# Editing a minibinder against CutA

The target is the divalent-cation tolerance protein CutA, and the binder is a helical miniprotein of 70 residues.

Target sequence: MTHQTKLIYVFWMCREKQEAKKIIRGLLDQRLIACASIFPEVESIYRWEGKIEESQEVKVILKTTLKHFGAAQSYIQKHCSYEVPEILQVDIAQGNPRYLSWVVQETSFSDHS

Starting binder: SSRALRRLRRILEQLPDEELVRLFNIFERAYFRAKDAGDKETARILRAILRVFDEVEDGKFFEELLRRLQ

The site combines helical surfaces around target Lys67, His68 and Val104 with the N-terminal segment and a loop carrying Phe109. The binder meets it with its second and third helices. All structures and effects on binding described here come from computational prediction, not from laboratory measurement.

Each mutant is built from and compared with the reference, the best design so far, which is initially the starting binder.

## 1. Asp17Thr/Tyr31Leu

In helix 2 of the binder, Asp17 touches target Thr2 and hydrogen-bonds to His3, while Tyr31 rests on target Phe109. The predicted effect of replacing both is negative, and the reference stays. No reliable pose emerges, so the loss of the carboxylate cannot be separated from that of the aromatic ring.

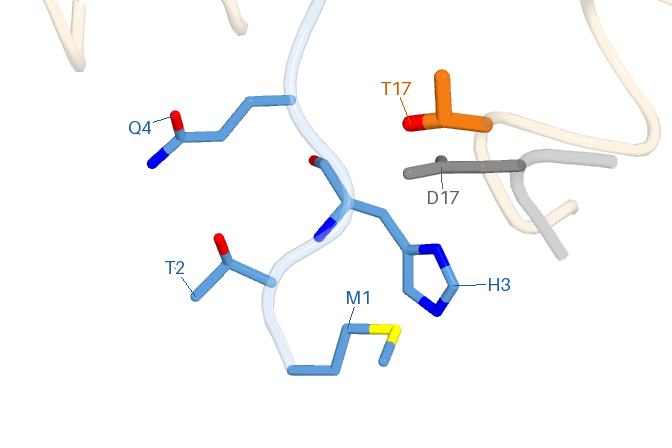
Asp17Thr beside target Met1, Thr2, His3 and Gln4, with the old side chain gray, the new one orange and target residues blue. Dashes in these pictures mark polar contacts in a single prediction; a bond that most other predictions lack is treated as absent in the text.

## 2. Phe24Tyr/Phe61Leu

Binder Phe24, in helix 2, lies against target Lys67, His68 and Phe109. Binder Phe61, in helix 3, covers target Thr5, Leu7, Leu100 and Val104. Predicted binding is about unchanged, and neither edit is kept.

The pose shifts: Tyr24 leaves Phe109 and Leu61 has no stable partner. New packing by binder Val21 and Arg29 may offset these losses.

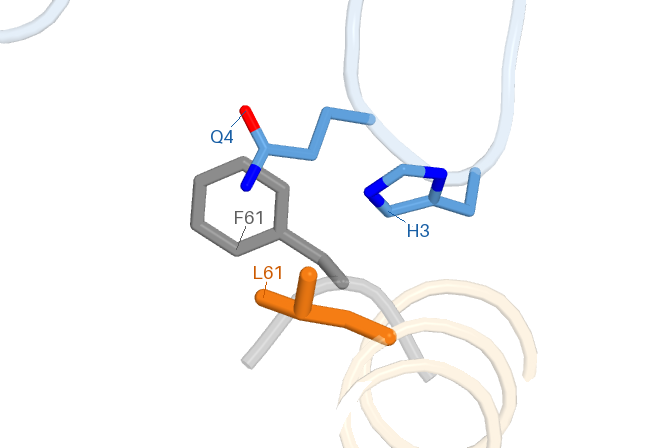
Phe61Leu near target His3 and Gln4, with the old binder superposed on the new pose.

## 3. Asn25Trp/Glu28Tyr/Val56Ile/Glu64Ile

Binder Asn25 grazes target Lys67, and Glu28 hydrogen-bonds to target His68 and packs against Ala71. Binder Val56 and Glu64 have no lasting target contacts. This mutant is predicted to impair binding and is dropped. Its placement is uncertain, but two large rings may crowd the target helix, and Glu28's carboxylate is gone.

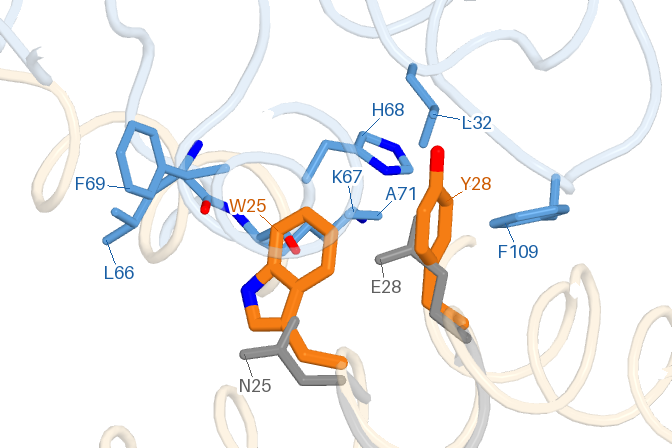
Glu28Tyr and Asn25Trp near target Lys67, His68 and Ala71, with the mutant superposed on the earlier pose.

## 4. Glu13Gln/Leu15Met/Glu55Gln/Glu57Asp

Of these binder residues, only Glu57 engages firmly, through a salt bridge to target Lys67; Glu55 brushes target Ser110. The predicted effect is neutral, so the reference stands.

Asp57 retains the bridge and adds a backbone hydrogen bond to target Thr5, while the other three make no stable contact. Preserving the charge pair probably explains the tolerance.

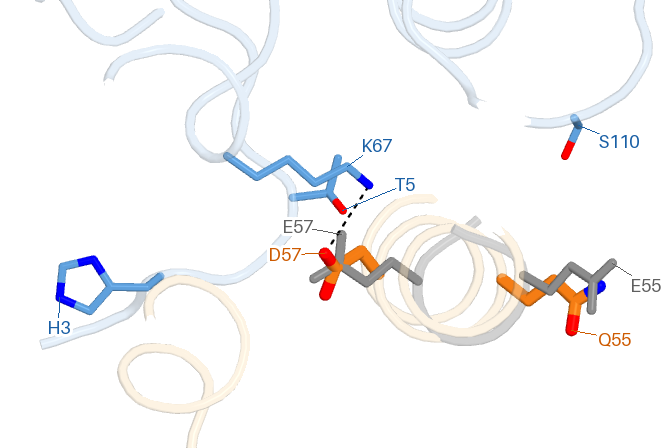
Glu57Asp and Glu55Gln with target His3, Thr5, Lys67 and Ser110.

## 5. Phe24Gln/Tyr31Phe/Leu50Met/Val56Leu

Binder Phe24, Tyr31 and Leu50 all pack around target Phe109, whereas Val56 makes no steady contact. The predicted effect is negative, and the edits are discarded. The model cannot place this mutant confidently. A polar glutamine at 24 plausibly weakens the hydrophobic pocket, though its neighbors change too.

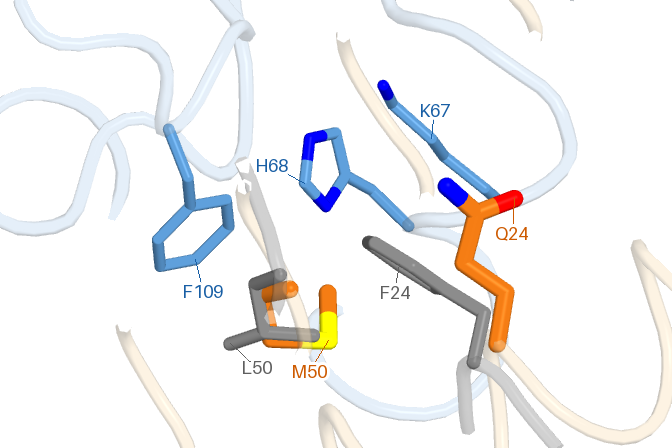
Phe24Gln and Leu50Met with target Lys67, His68 and Phe109.

## 6. Glu13Met/Leu69Met

Binder Glu13, in helix 1, has no regular partner, and Leu69, at the end of helix 3, touches target Pro97. Predicted binding barely moves, leaving the reference in place. Met13 stays free and Met69 still meets Pro97, which seems to accept either aliphatic side chain.

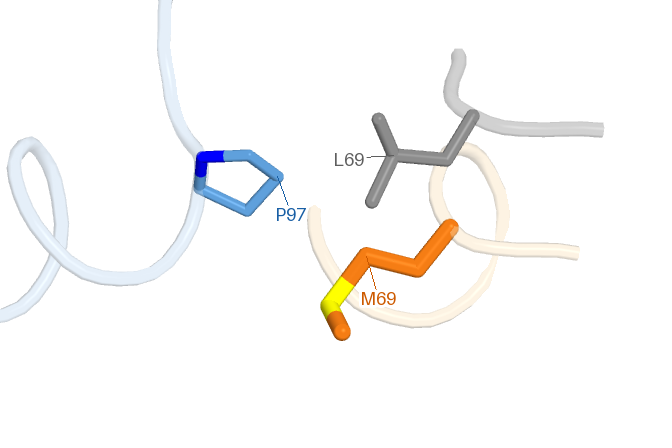
Leu69Met beside target Pro97.

## 7. Phe24Pro/Leu69Phe

Binder Phe24 spans target Lys67, His68 and Phe109, and Leu69 contacts target Pro97. The pair of edits is predicted to impair binding and is not retained. There is no dependable pose. Proline is the likelier cause, since it removes the ring and cannot donate a helical backbone hydrogen bond.

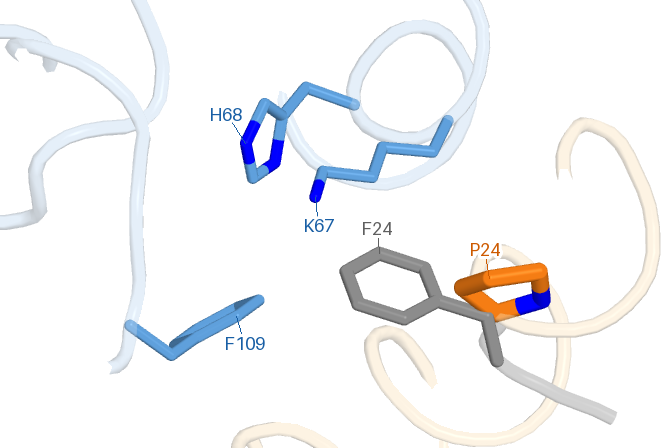
Phe24Pro with target Lys67, His68 and Phe109.

## 8. Asn25Asp/Asp36Glu

In helix 2, binder Asn25 and Asp36 only skim target Lys67 and Lys78, respectively. The predicted effect is positive, and this mutant becomes the reference.

Glu36 forms a salt bridge with Lys78, while Asp25 lightly touches target Gly70 and Ala71. Binder Val21 also gains packing on target Leu66, and Glu28 on His68. Glutamate's longer reach is a plausible explanation, although neither edit is tested alone.

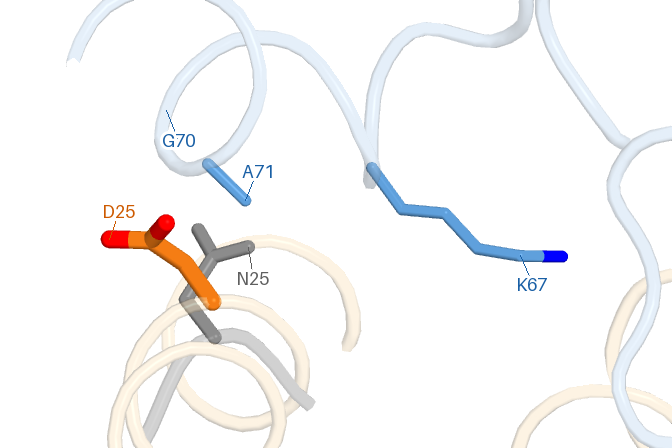
Asn25Asp with target Lys67, Gly70 and Ala71.

## 9. Arg29Gln/Lys35Arg

Binder Arg29 packs against target Gly70 and hydrogen-bonds to Ser74; binder Lys35 has no steady partner. Together the edits are predicted to improve binding, and both enter the reference.

Gln29 keeps the Ser74 bond and packs against target Ala71, while Arg35 remains unengaged. A shorter, neutral side chain may suit this lysine-bearing helix, but the contacts change too little to settle the cause.

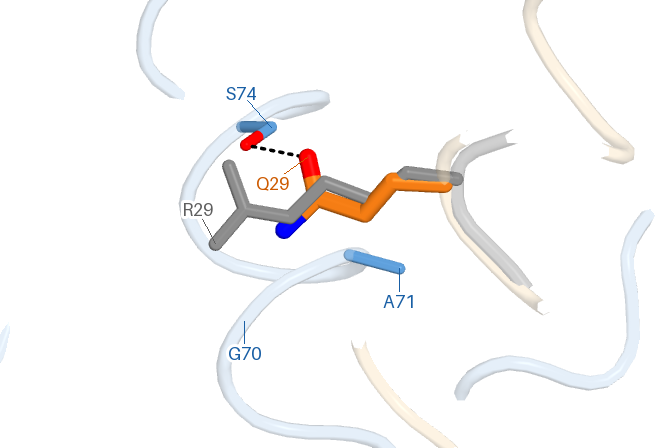
Arg29Gln with target Gly70, Ala71 and Ser74.

## 10. Arg51Leu/Phe62Asn

In helix 3, binder Arg51 packs on target Phe109 and hydrogen-bonds to its backbone. Binder Phe62 now lies across target Ser101, Val104, Gln105 and His112. The predicted effect is negative, so the reference is unchanged.

Leu51 touches Phe109 and Ser110 but cannot make the hydrogen bond, and Asn62 finds no partner. Bonds from binder Leu15 to target His3 and from Asp58 to target Thr5 also disappear, suggesting wider loosening.

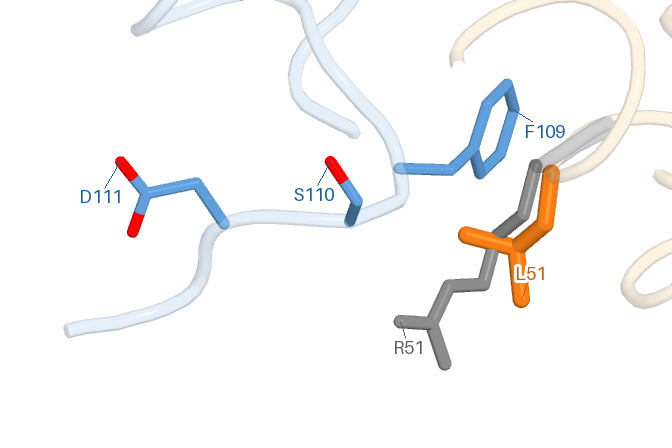
Arg51Leu with target Phe109, Ser110 and Asp111.

## 11. Gln29Asp/Phe62Trp

Binder Gln29 contacts target Ala71 and Ser74, and Phe62 covers the patch around target Val104. This combination is predicted to impair binding severely and is set aside. With no trustworthy pose, the cause is speculative: aspartate may fall short of Ser74, or tryptophan may be too bulky.

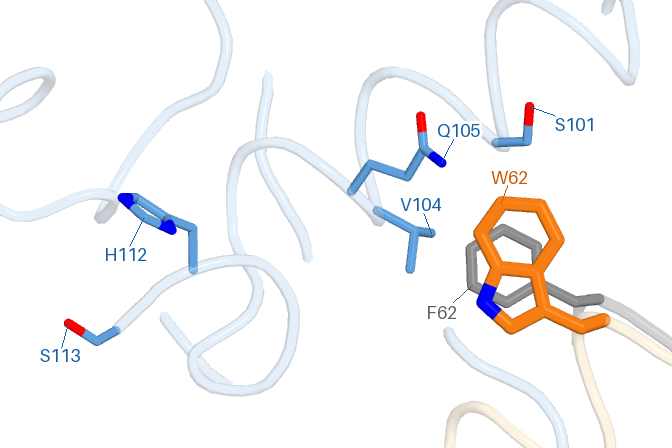
Phe62Trp with target Ser101, Val104, Gln105 and His112.

## 12. Glu13Asp/Phe62Thr

Binder Glu13 now grazes target Met1 and His3, while Phe62 packs against the Val104 patch. The predicted effect is strongly negative, and neither edit survives.

Neither new residue holds a target contact, and the binder loses interactions with target His3 and Thr5. Since position 13 has tolerated other substitutions, uncompensated loss of the packing at 62 is the likelier cause.

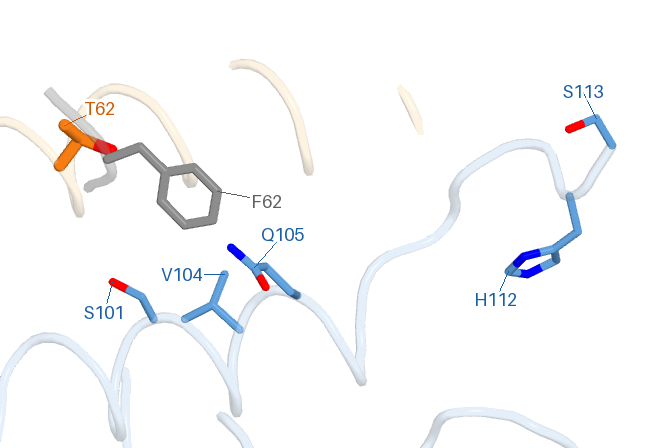
Phe62Thr with target Ser101, Val104, Gln105 and His112.

## 13. Phe24His/Glu55Tyr

Binder Phe24 sits against target Lys67, His68 and Phe109, and Glu55 lightly meets target Ser110. A large negative effect is predicted, and the reference holds.

His24 retains only Lys67, Tyr55 is unengaged, and binder Arg51 loses its bond to the Phe109 backbone. A smaller, more polar ring probably fills this space less well than phenylalanine or tyrosine.

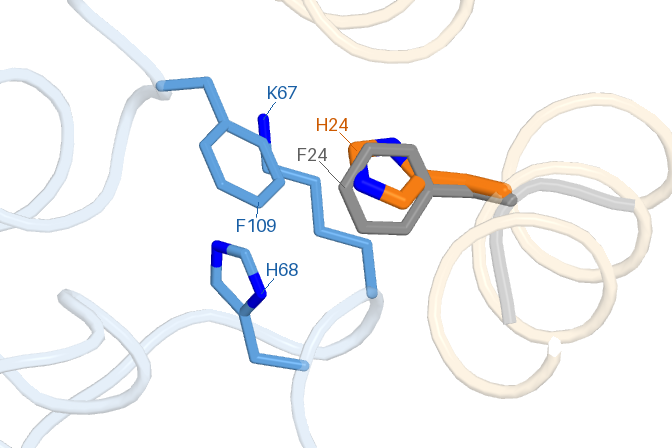
Phe24His with target Lys67, His68 and Phe109.

## 14. Asp54Glu/Asp58Gly

Both binder aspartates form salt bridges with target Lys67. Asp54 also hydrogen-bonds to target Ser108 and the Phe109 and Ser110 backbone, while Asp58 bonds to target Thr5 and Ser108. The edits are predicted to impair binding greatly and are rejected.

No convincing pose remains. Glutamate may overshoot a closely spaced polar network, while glycine removes a carboxylate and tends to destabilize helices.

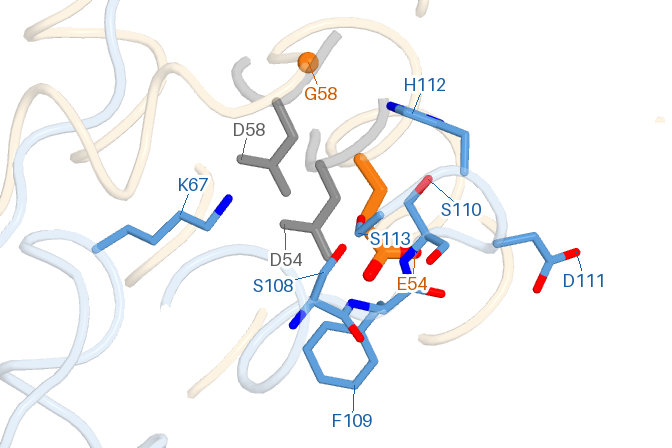
Asp54Glu and Asp58Gly near target Lys67, Ser108, Phe109 and Ser110, with the mutant superposed on the earlier pose.

## 15. Arg51Lys/Phe62Ala

Binder Arg51 holds the backbone of target Phe109, and Phe62 covers the Val104 patch. The predicted effect is sharply negative; the reference is retained.

Lys51 still packs on Phe109 but trades the backbone bond for a salt bridge to target Asp111. Ala62 has no stable contact, and contacts with target His3 fall away. The new charge pair apparently cannot repay these losses.

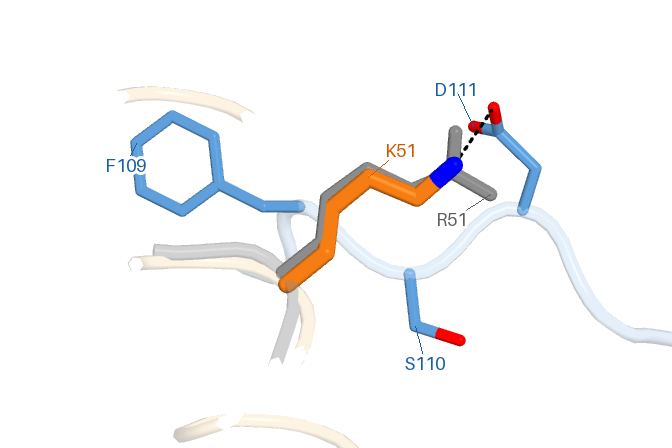
Arg51Lys with target Phe109, Ser110 and Asp111.

## 16. Gln29His/Tyr31Ile/Asp58Met/Phe62Asn

Binder Gln29 bonds to target Ser74, Tyr31 packs on Phe109, Asp58 links Thr5, Lys67 and Ser108, and Phe62 covers the Val104 patch. This mutant is predicted to impair binding markedly and is not carried forward.

His29 preserves the Ser74 bond, but Ile31 only skims Phe109, Met58 keeps just its packing on Val104, and Asn62 is unengaged. These combined losses probably outweigh new contacts elsewhere.

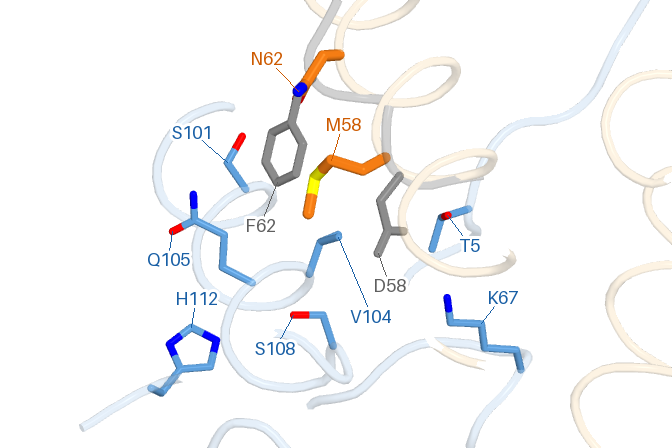
Asp58Met and Phe62Asn with target Thr5, Lys67, Ser101, Val104 and Ser108.

## 17. Val21Ile/Phe32Val/Glu57Met/Phe62Asp

Binder Val21 touches target Leu66, and Phe32 packs against target Gln30, Leu32 and Ala71. Binder Glu57 pairs with target Lys67, and Phe62 covers the Val104 patch. The predicted effect is positive, and all four edits join the reference.

Ile21 stays on Leu66, and Val32 exchanges Ala71 for target Tyr75. Met57 packs along Lys67 and makes a backbone bond to target Thr5, while Asp62 hydrogen-bonds to target Ser101. Binder Asp25, Glu28 and Arg35 gain contacts too, so the smaller residue at 32 may let helix 2 settle closer. No single edit can be credited, but a ring at 62 is dispensable in this combination.

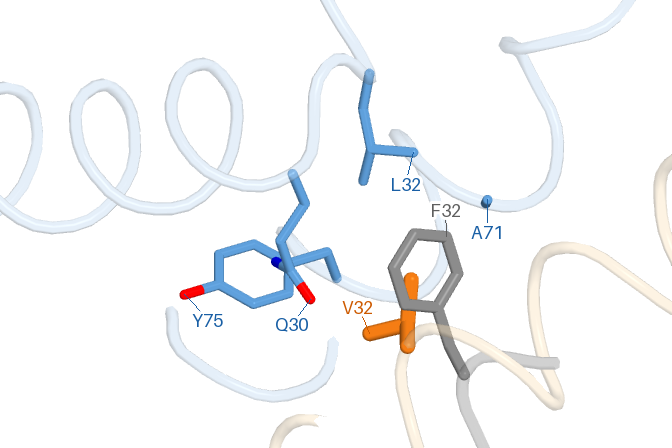
Phe32Val with target Gln30, Leu32, Ala71 and Tyr75.

## 18. Asp17Glu/Phe61Thr

Binder Asp17 hydrogen-bonds to target His3 and the Gln4 backbone, and Phe61 covers target Thr5, Leu7, Leu100 and Val104. The edits are predicted to impair binding, so the reference remains.

Glu17 still engages His3 and Gln4, but Thr61 reaches only Thr5. Binder Asp62 loses target Ser101 and Leu65 loses Pro97, suggesting that a small polar residue at 61 anchors this end of helix 3 poorly.

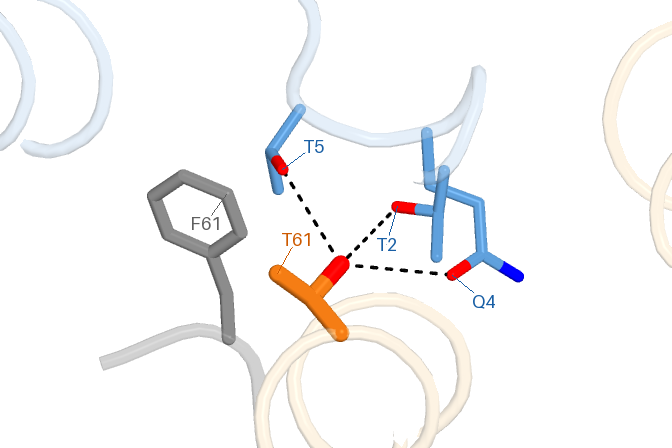
Phe61Thr near target Thr2, Gln4 and Thr5, with the old binder superposed on the new pose.

## The final design

Mutant 17 is the best overall, combining its own edits with Asn25Asp/Asp36Glu and Arg29Gln/Lys35Arg. It is predicted to bind far better than the starting design, with a confidently modelled interface.

Final binder: SSRALRRLRRILEQLPDEELIRLFDIFEQAYVRAREAGDKETARILRAILRVFDEVMDGKFDEELLRRLQ

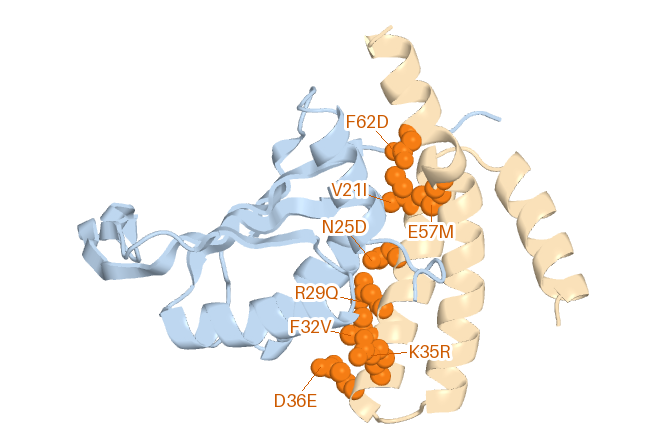
The final complex, with the target pale blue, the binder pale orange and side chains that differ from the start as orange spheres.

## What the target wants from a binder

The predictions favor a hydrophobic pocket around target Phe109, built from binder Phe24, Tyr31 and Leu50, with Arg51 bonding to the target backbone. Beside it, they favor short carboxylates at binder 54 and 58 for target Lys67 and nearby hydrogen-bond donors. With those present, position 57 can be acidic or methionine.

Along helix 2, the favored design uses Asp17 for target His3, Glu28 for His68, Gln29 for Ser74 and Glu36 for Lys78, with aliphatic residues at 21 and 32. Along helix 3, it uses a sizeable hydrophobic residue at 61 for target Leu7, Leu100 and Val104, and aliphatic residues at 65 and 69 for Pro97. Position 62 appears to need a partner, whether through phenylalanine packing or an aspartate bond to target Ser101.

The predictions disfavor glutamine, histidine or proline at binder 24, large rings at 25 and 28 together, disruption of the aspartate pair, threonine at 61, and tryptophan or unengaged residues at 62. Every mutant carries several edits, so these preferences for individual positions remain inferences.